How does a small protein grip a surface that is part exposed backbone, part greasy side chain and part charge? The DUF3194 domain-containing protein from Ignisphaera aggregans poses this problem, with strand edges open to hydrogen bonding and helices that mix hydrophobic and charged residues. All structures and binding effects here are computed, not measured.

The target sequence: MPGEKNKKYKEFIGLDLKFFSDENIIEIIKIIENSIRNDLNQILGLRSDEYTITVGVEVDEELRISIDLDVKAYLHGKINLYDILDKVIDHAFNTVKIYLKQFTRRNKITNSHSKEYNNFDT

The starting minibinder, 65 residues long: MRRRTKLLLPDDPRGWASDPDRPPMWVWFTPRVVNGEIEIEVEGSPNAEPLARRLLRVMRALLAQ

Predicted complex (target, then binder):
């Protein structure tokens, strides 16, 4: 049974894809690369030539983000590498979700928090 | 040793008001260090070519530091 096959899940965050641009895609990739490189260095002491990070971004009816992390270094001892890599990838996805949430309720922020464009005149 | 995973972030299923004929776009970004140099592979859908060129330029500068 593939309990870890592709960790496919849906999370509803109210993202409006009509405001999604090339800049957002580049920023997502920057976030993922920075997060994983920092974590691998801090947790495992890995240098950039000891792993390969592949990031895929697809914008269709959904936003699909894929991470493929291949650690090529020999790691001694009793480290739980797969568990560490799972946590590193999860951290990168969580950071991306935080970034994306600032674009999800532009109408809500405009309508509910900034009422000065309408309600004060009435 | 390799771990692959995927995150799906759908739009609001009740209020799909975006342009439904907007073509899909996808890009894959793979930086590698070869002989102390950064080699970058970018693949993408045909409509992602401008994005791919910009991504290559921006990330090469970022990853070189």
């Amino acid at each position: 049974m593939p309990g870890e096959k592709n960790k496919k899940y849906k999370e509803f965050i109210g993202l409006d894809l009509k405001f999604f641009s090339d800049e957002n895609i580049i920023e997502i990739i920057k976030i993922i690369e920075n997060s994983i490189r920092n974590d691998l260095n801090q947790i495992l002491g890995l240098r950039s030539d000891e792993y390969t990070i592949t990031v895929g971004v697809e914008v269709d009816e959904e936003l699909r983000i894929s991470i493929d992390l291949d650690v090529k270094a020999y790691l001694h001892g009793k480290i739980n590498l797969y568990d560490i890599l799972d946590k590193v990838i999860d951290h990168a996805f969580n950071t991306v979700k935080i970034y994306l949430k600032q674009f999800t309720r532009r109408n809500k922020i405009t309508n509910s928090h900034s009422k000065e464009y309408n309600n004060f005149d009435t | 040793m390799r771990r692959r995973t995927k995150l799906l972030l759908p739009d609001d299923p009740r209020g799909w008001a975006s342009d439904p004929d907007r073509p899909p776009m996808w890009v894959w970004f793979t930086p590698r260090v070869v002989n102390g140099e950064i080699e970058i592979e970018v693949e993408g859908s045909p409509n992602a070519e401008p994005l791919a060129r910009r991504l290559l330029r921006v990330m090469r500068a970022l990853l070189a530091q």

The binder's first strand pairs with the target from Leu63 to Val71, its second strand pairs from Val55 to Val59, and its helix rests on the target helix bearing Ile26 and Ile29. Each design is made from the incumbent, the best so far, and its changes are kept only if predicted binding improves.

What is the net effect on binding when the incumbent receives R2Q, K6R, P24S and L51M?

Prediction: A large net loss. Binder Arg2 forms a salt bridge with target Asp68, which neutral glutamine cannot reproduce, while binder Pro24 and Leu51 supply packing and Lys6 only grazes the target. The variant cannot be placed reliably, so its new contacts are unknown.

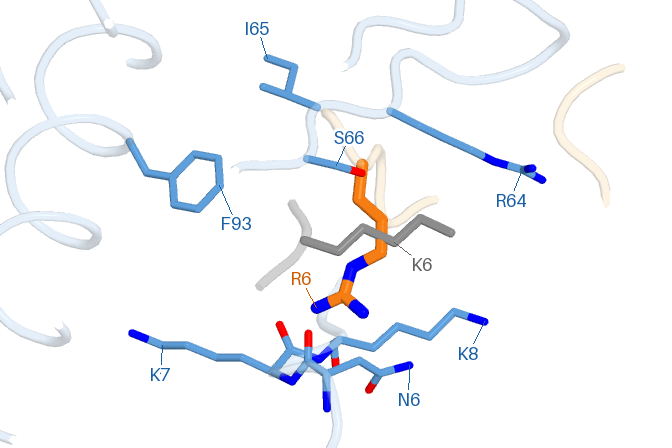
K6R overlaid on the incumbent's pose, with the old side chain gray, the new one orange and target residues, including Lys7, Ile65 and Phe93, blue. These views use one predicted model apiece and draw its polar contacts as dashes; the text goes by what most predictions agree on, which may be fewer bonds.

How would you characterise the effect of R2Q, K6D, V27Q and V33F?

Prediction: Strongly unfavourable, with no dependable complex to inspect. Besides giving up the same salt bridge, this design replaces binder Val27, whose backbone pairs with target Val57. Valine favours strands more than glutamine does, so that pairing may suffer.

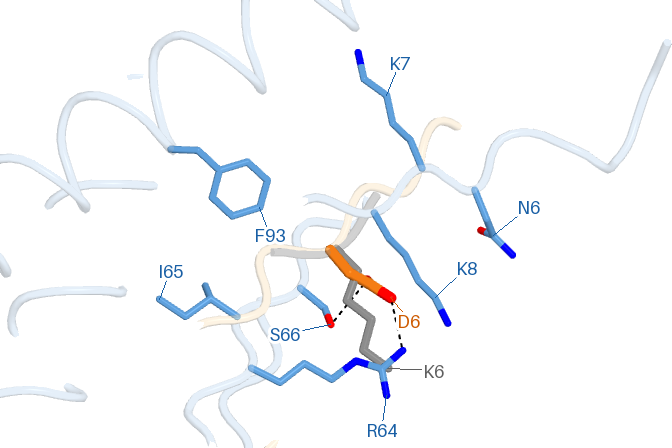
K6D near target Lys7, Lys8, Arg64 and Ser66.

In short, what is the expected effect of L9S, S18D, R22Y and L51I?

Prediction: Expected to diminish binding greatly. Binder Leu9 nestles against target Ile13 and Leu63, hydrophobic company that probably suits a small polar serine poorly. Binder Ser18 has no lasting contact to lose, and Arg22 donates a hydrogen bond to the backbone of target Leu17. Where the replacements sit is uncertain.

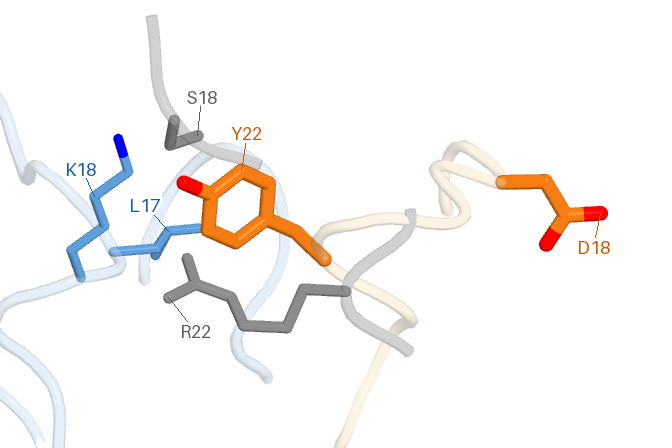
R22Y and S18D with target Leu17 and Lys18.

What net effect do T5L and V33H have on binding?

Prediction: A large net loss. Binder Thr5 lies against target Ile89 and Phe93, and binder Val33 against target Ser48 and Asp49. Leucine looks a reasonable match for the former pair, so the old contacts offer no clear explanation, and no trustworthy new arrangement emerges.

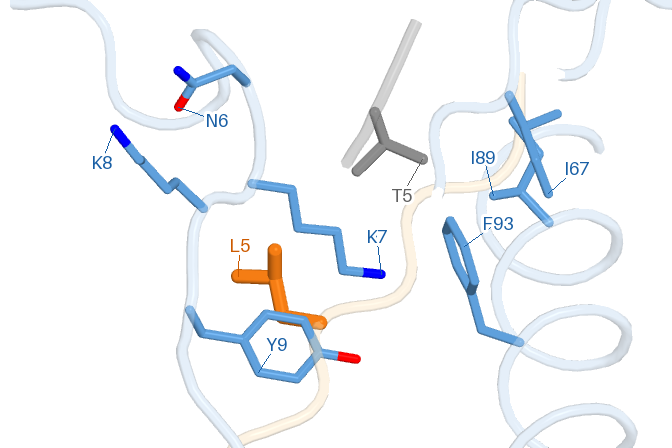
T5L overlaid on the incumbent's pose, near target Ile67, Ile89 and Phe93.

How should we describe the effect of R4L and V27N?

Prediction: Unfavourable, as binding suffers badly. Leucine cannot keep the salt bridge from binder Arg4 to target Asp68, and asparagine is a poor strand former to put opposite target Val57. Either could matter, but the modelled complex is too uncertain to tell.

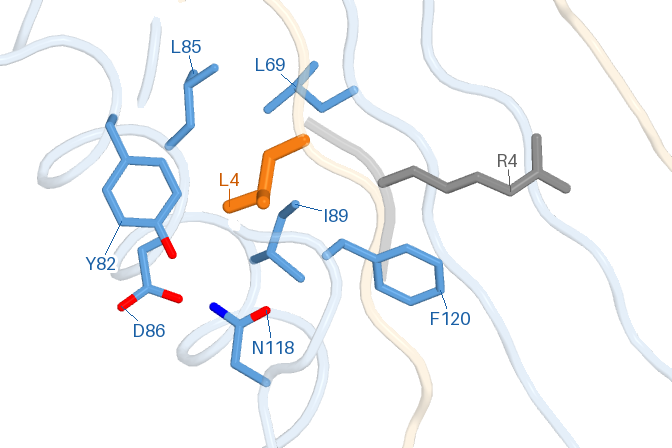
R4L with target Leu69, Tyr82, Leu85 and Asp86.

Briefly, what should we expect from R2K, L9M, P24R and M25A?

Prediction: Much weaker binding, with no settled placement. Lysine keeps the charge that binder Arg2 offers target Asp68, though with different geometry. Binder Leu9 and Met25 pair with target Leu63 and Val59 respectively, so both binder strands may be disturbed at once.

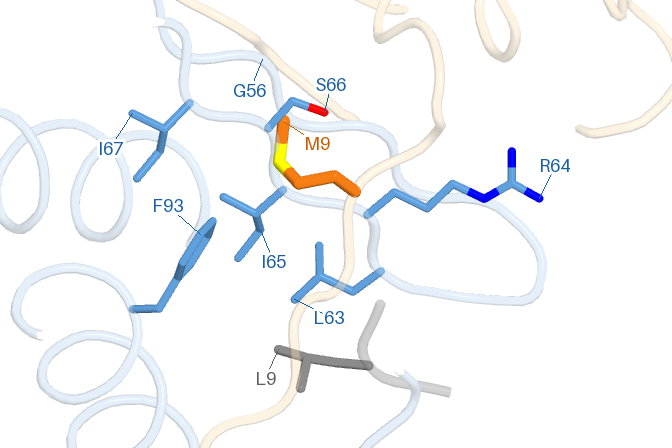
L9M overlaid on the incumbent's pose, near target Leu63, Ile65 and Phe93.

On balance, what do R22P and L63M do to binding?

Prediction: They bring a large net loss. Proline has no donor to replace the hydrogen bond from binder Arg22 to the backbone of target Leu17. Binder Leu63 leans on target Arg37, and without a reliable structure we cannot say whether methionine does likewise.

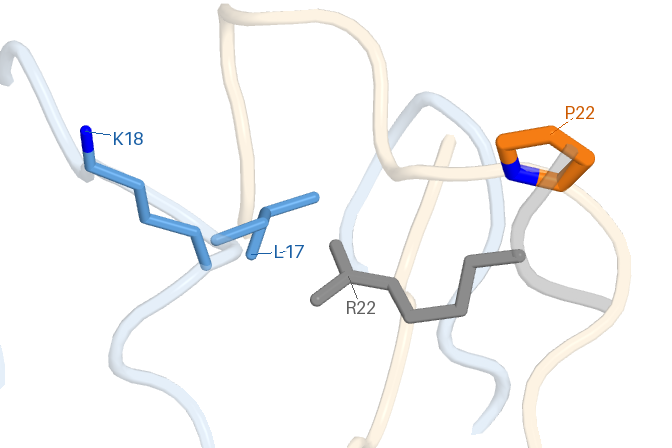
R22P overlaid on the incumbent's pose, with target Leu17 and Lys18.

How would you judge the effect of R2M, M25P, L51F and R54E?

Prediction: Strongly unfavourable. Binder Met25 pairs backbone to backbone with target Val59, an arrangement that proline, lacking an amide hydrogen, tends to disrupt. Binder Glu54 would also bring negative charge toward an acidic stretch of the target helix. Both reasons are inferences, since the variant finds no convincing fit.

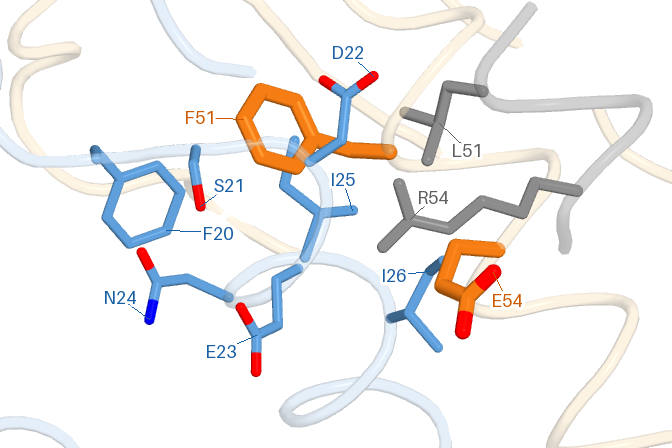
L51F and R54E overlaid on the incumbent's pose, near target Asp22, Glu23 and Ile26.

What is the net effect of giving the incumbent P10L and M25L?

Prediction: A large net gain, making this design the incumbent. Binder Pro10 rests on target Lys10, whereas Leu10 reaches target Ile13, Leu15, Leu63 and Lys97 and pairs with the backbone of that Leu63. Binder Leu25 simply keeps the pairing with target Val59.

The first strand also slips along by one residue. Binder Arg2 now pairs with target Val71, and Arg3 takes over its salt bridge to target Asp68. Binder Arg4 pairs with target Leu69 and reaches target Asp86. Removing proline plausibly permits this new register by freeing a backbone amide, although neither change is tested alone.

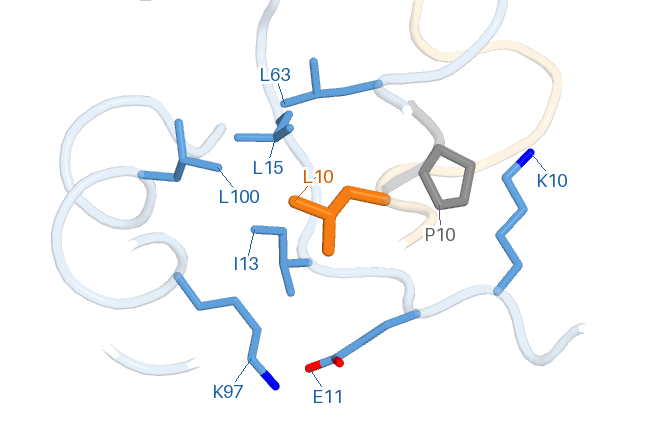
P10L among target Lys10, Ile13, Leu15, Leu63 and Lys97.

What net effect follows from R4W, P24K, W28L and L51Y?

Prediction: A large net loss, with the new contacts unresolved. Binder Arg4 lies along target Tyr82, Leu85 and Ile89 while bridging to Asp86, and tryptophan offers bulk without that charge. Leucine, in turn, probably covers less of target Thr54 to Gly56 than binder Trp28 does.

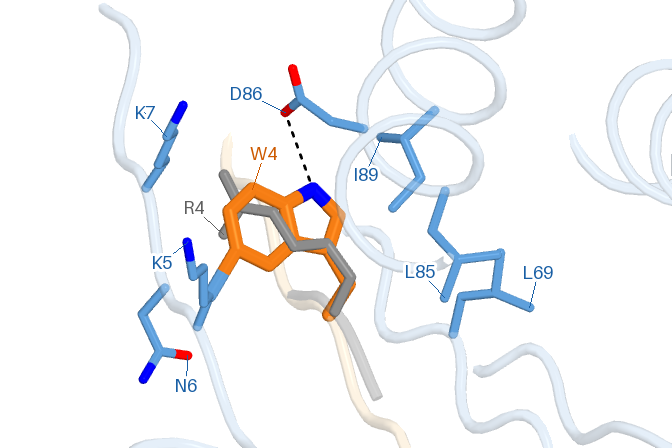
R4W beside target Leu69, Leu85, Asp86 and Ile89.

How would you characterise L25M together with L51F?

Prediction: Unfavourable, and by a wide margin. Binder Met25 still pairs with target Val59, and binder Phe51 meets target Asp22, Ile25 and Ile26 just as leucine does. Binder Arg54 trades packing against target Glu23 for a salt bridge to target Asp22. These modest differences do not explain the loss.

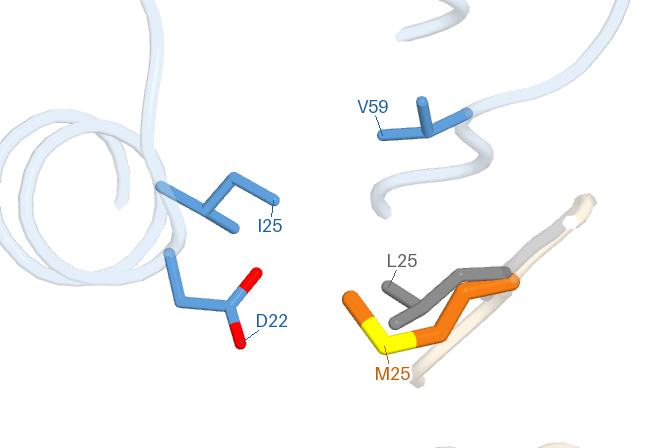
L25M near target Asp22, Ile25 and Val59.

What is expected of R2S, T5R, L9V and D12A?

Prediction: Expected to enhance binding, so all four changes carry forward. Binder Ser2 keeps the pairing with target Val71, and binder Arg5 touches target Asp68 without threonine's hydrogen bond. Binder Val9 stays paired with target Glu11 while exchanging target Arg64 for Glu62 as a neighbour.

Binder Ala12 settles against target Glu61 and Glu62, where aspartate makes little contact, perhaps because repulsion is relieved. Next door, binder Asp11 gains a hydrogen bond to the backbone of target Ile13, though binder Arg22 loses its bonds to the target backbone. No single change can claim the gain.

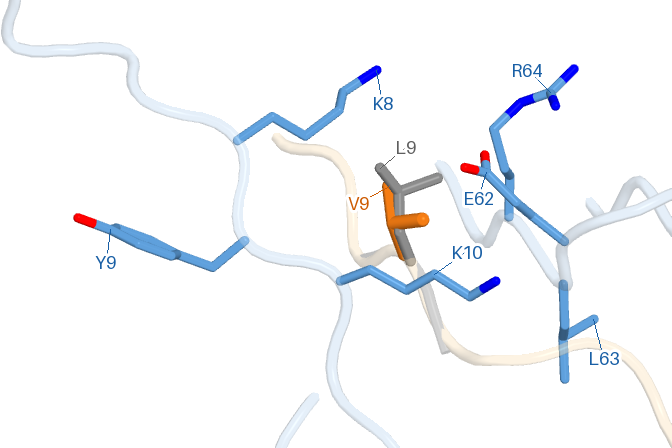
L9V beside target Lys10, Glu62 and Arg64.

What is the net effect when the incumbent takes S2R and R14D?

Prediction: Essentially no net effect, so the incumbent stays. Either residue at binder position 2 pairs with target Val71 and touches target Leu81. Binder Arg14 bridges to target Asp16 but sits near the like charge of target Arg105. Aspartate bridges to Arg105 instead and loses backbone pairing with target Leu17, so the trades may cancel.

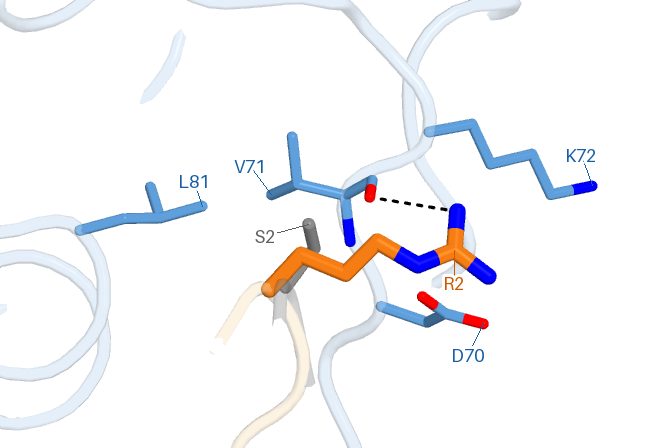
S2R near target Asp70, Val71 and Leu81.

How should we judge the effect of L51Y and L63V?

Prediction: Strongly unfavourable. Binder Tyr51 loses leucine's contact with target Ile25, and the shorter binder Val63 scarcely reaches target Arg37. Binder Leu62 moves from target Lys30 to Glu33 and Asn34, suggesting that the helix sits differently.

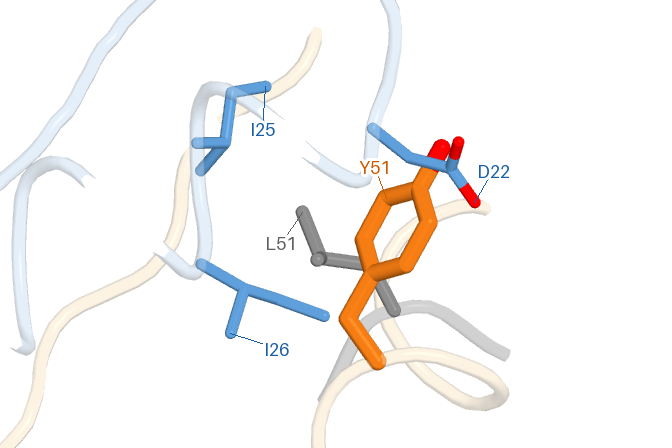
L51Y with target Asp22, Ile25 and Ile26.

Put briefly, what is the expected effect of K6Y, R22M, F29A and L55Y?

Prediction: Expected to diminish binding sharply. In the shifted strand, binder Lys6 forms salt bridges with target Asp86 and Asp90, which tyrosine cannot make. Binder Phe29 and Leu55 both cover target Ile29, so shrinking one and enlarging the other may spoil the fit. No credible complex is available to check this.

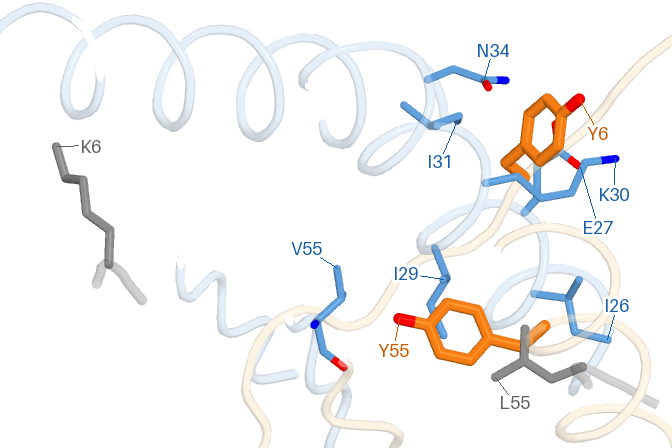
K6Y and L55Y overlaid on the incumbent's pose, with target Ile26, Ile29 and Lys30.

What do L8V and L55I do to binding overall?

Prediction: They cause a large net loss. Binder Val8 keeps its backbone pairing and touches target Phe93, but lacks leucine's packing against target Ile65 and Lys97. Binder Ile55 holds target Ile29 but lets go of Ile26, and binder Leu10 loses target Ile13. Side chains that branch nearer the backbone seem to lack the reach or shape needed.

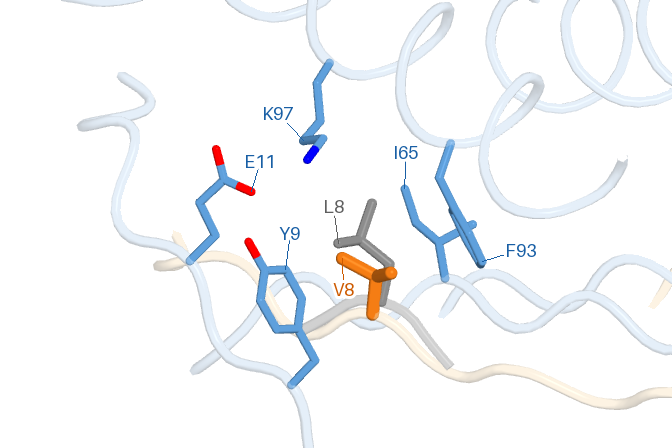
L8V with target Ile65, Phe93 and Lys97.

How would you describe the effect of K6L, R14L, P31N and R54K?

Prediction: Unfavourable, as binding suffers. Binder Leu6 still meets target Ile89 and Phe93 but forfeits the salt bridges to Asp86 and Asp90, and binder Leu14 loses the bridge to target Asp16. Binder Asn31 adds hydrogen bonds to target Glu33 and Ile53, while binder Lys54 preserves the bridge to target Glu23. The lost charge pairs may outweigh the additions.

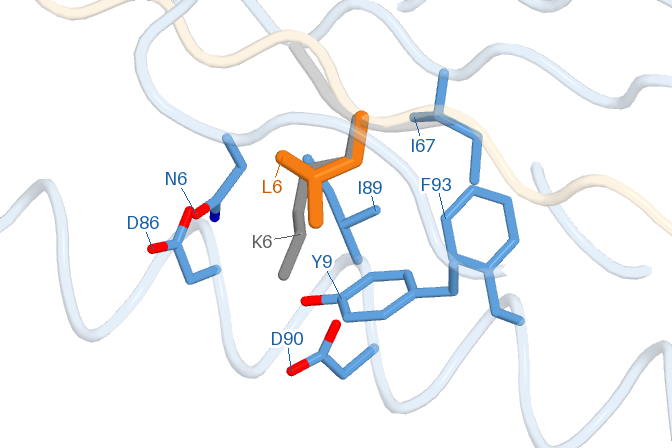
K6L among target Asp86, Ile89, Asp90 and Phe93.

The best design overall carries R2S, T5R, L9V, P10L, D12A and M25L. It is predicted to bind far better than the start, with a confidently modelled interface.

Its sequence: MSRRRKLLVLDAPRGWASDPDRPPLWVWFTPRVVNGEIEIEVEGSPNAEPLARRLLRVMRALLAQ

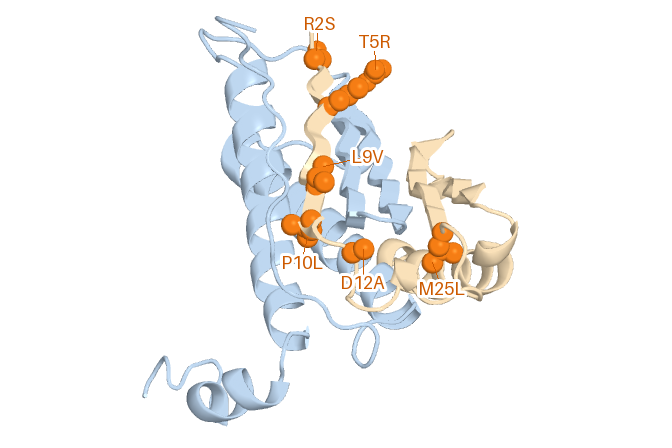
The whole final complex, with the target pale blue, the binder pale orange and side chains that differ from the start as orange spheres.

The predictions favour a binder that pairs a strand with each of two target strand edges and backs them with well-matched side chains. On the first strand, binder Arg4 and Lys6 lay long carbon chains over target Ile89 and deliver positive charge to the patch at Asp86 and Asp90. Binder Leu8 and Leu10 supply hydrophobic reach toward target Phe93, Ile65, Ile13 and Leu63. Binder position 2 appears to accept serine or arginine, and a small neutral residue at position 12 seems to suit target Glu61 and Glu62.

On the second strand, the favoured design uses Leu25 and Val27 for backbone pairing and the aromatic Trp28 and Phe29 for cover. Its helix places Leu51 and Leu55 around target Ile26.

The predictions argue against proline in the middle of strand pairing, removing the charges at binder positions 4 and 6, putting aromatic rings at 51, and swapping the leucines at 8 and 55 for beta-branched residues. Because every design combines changes, each of these preferences remains an inference.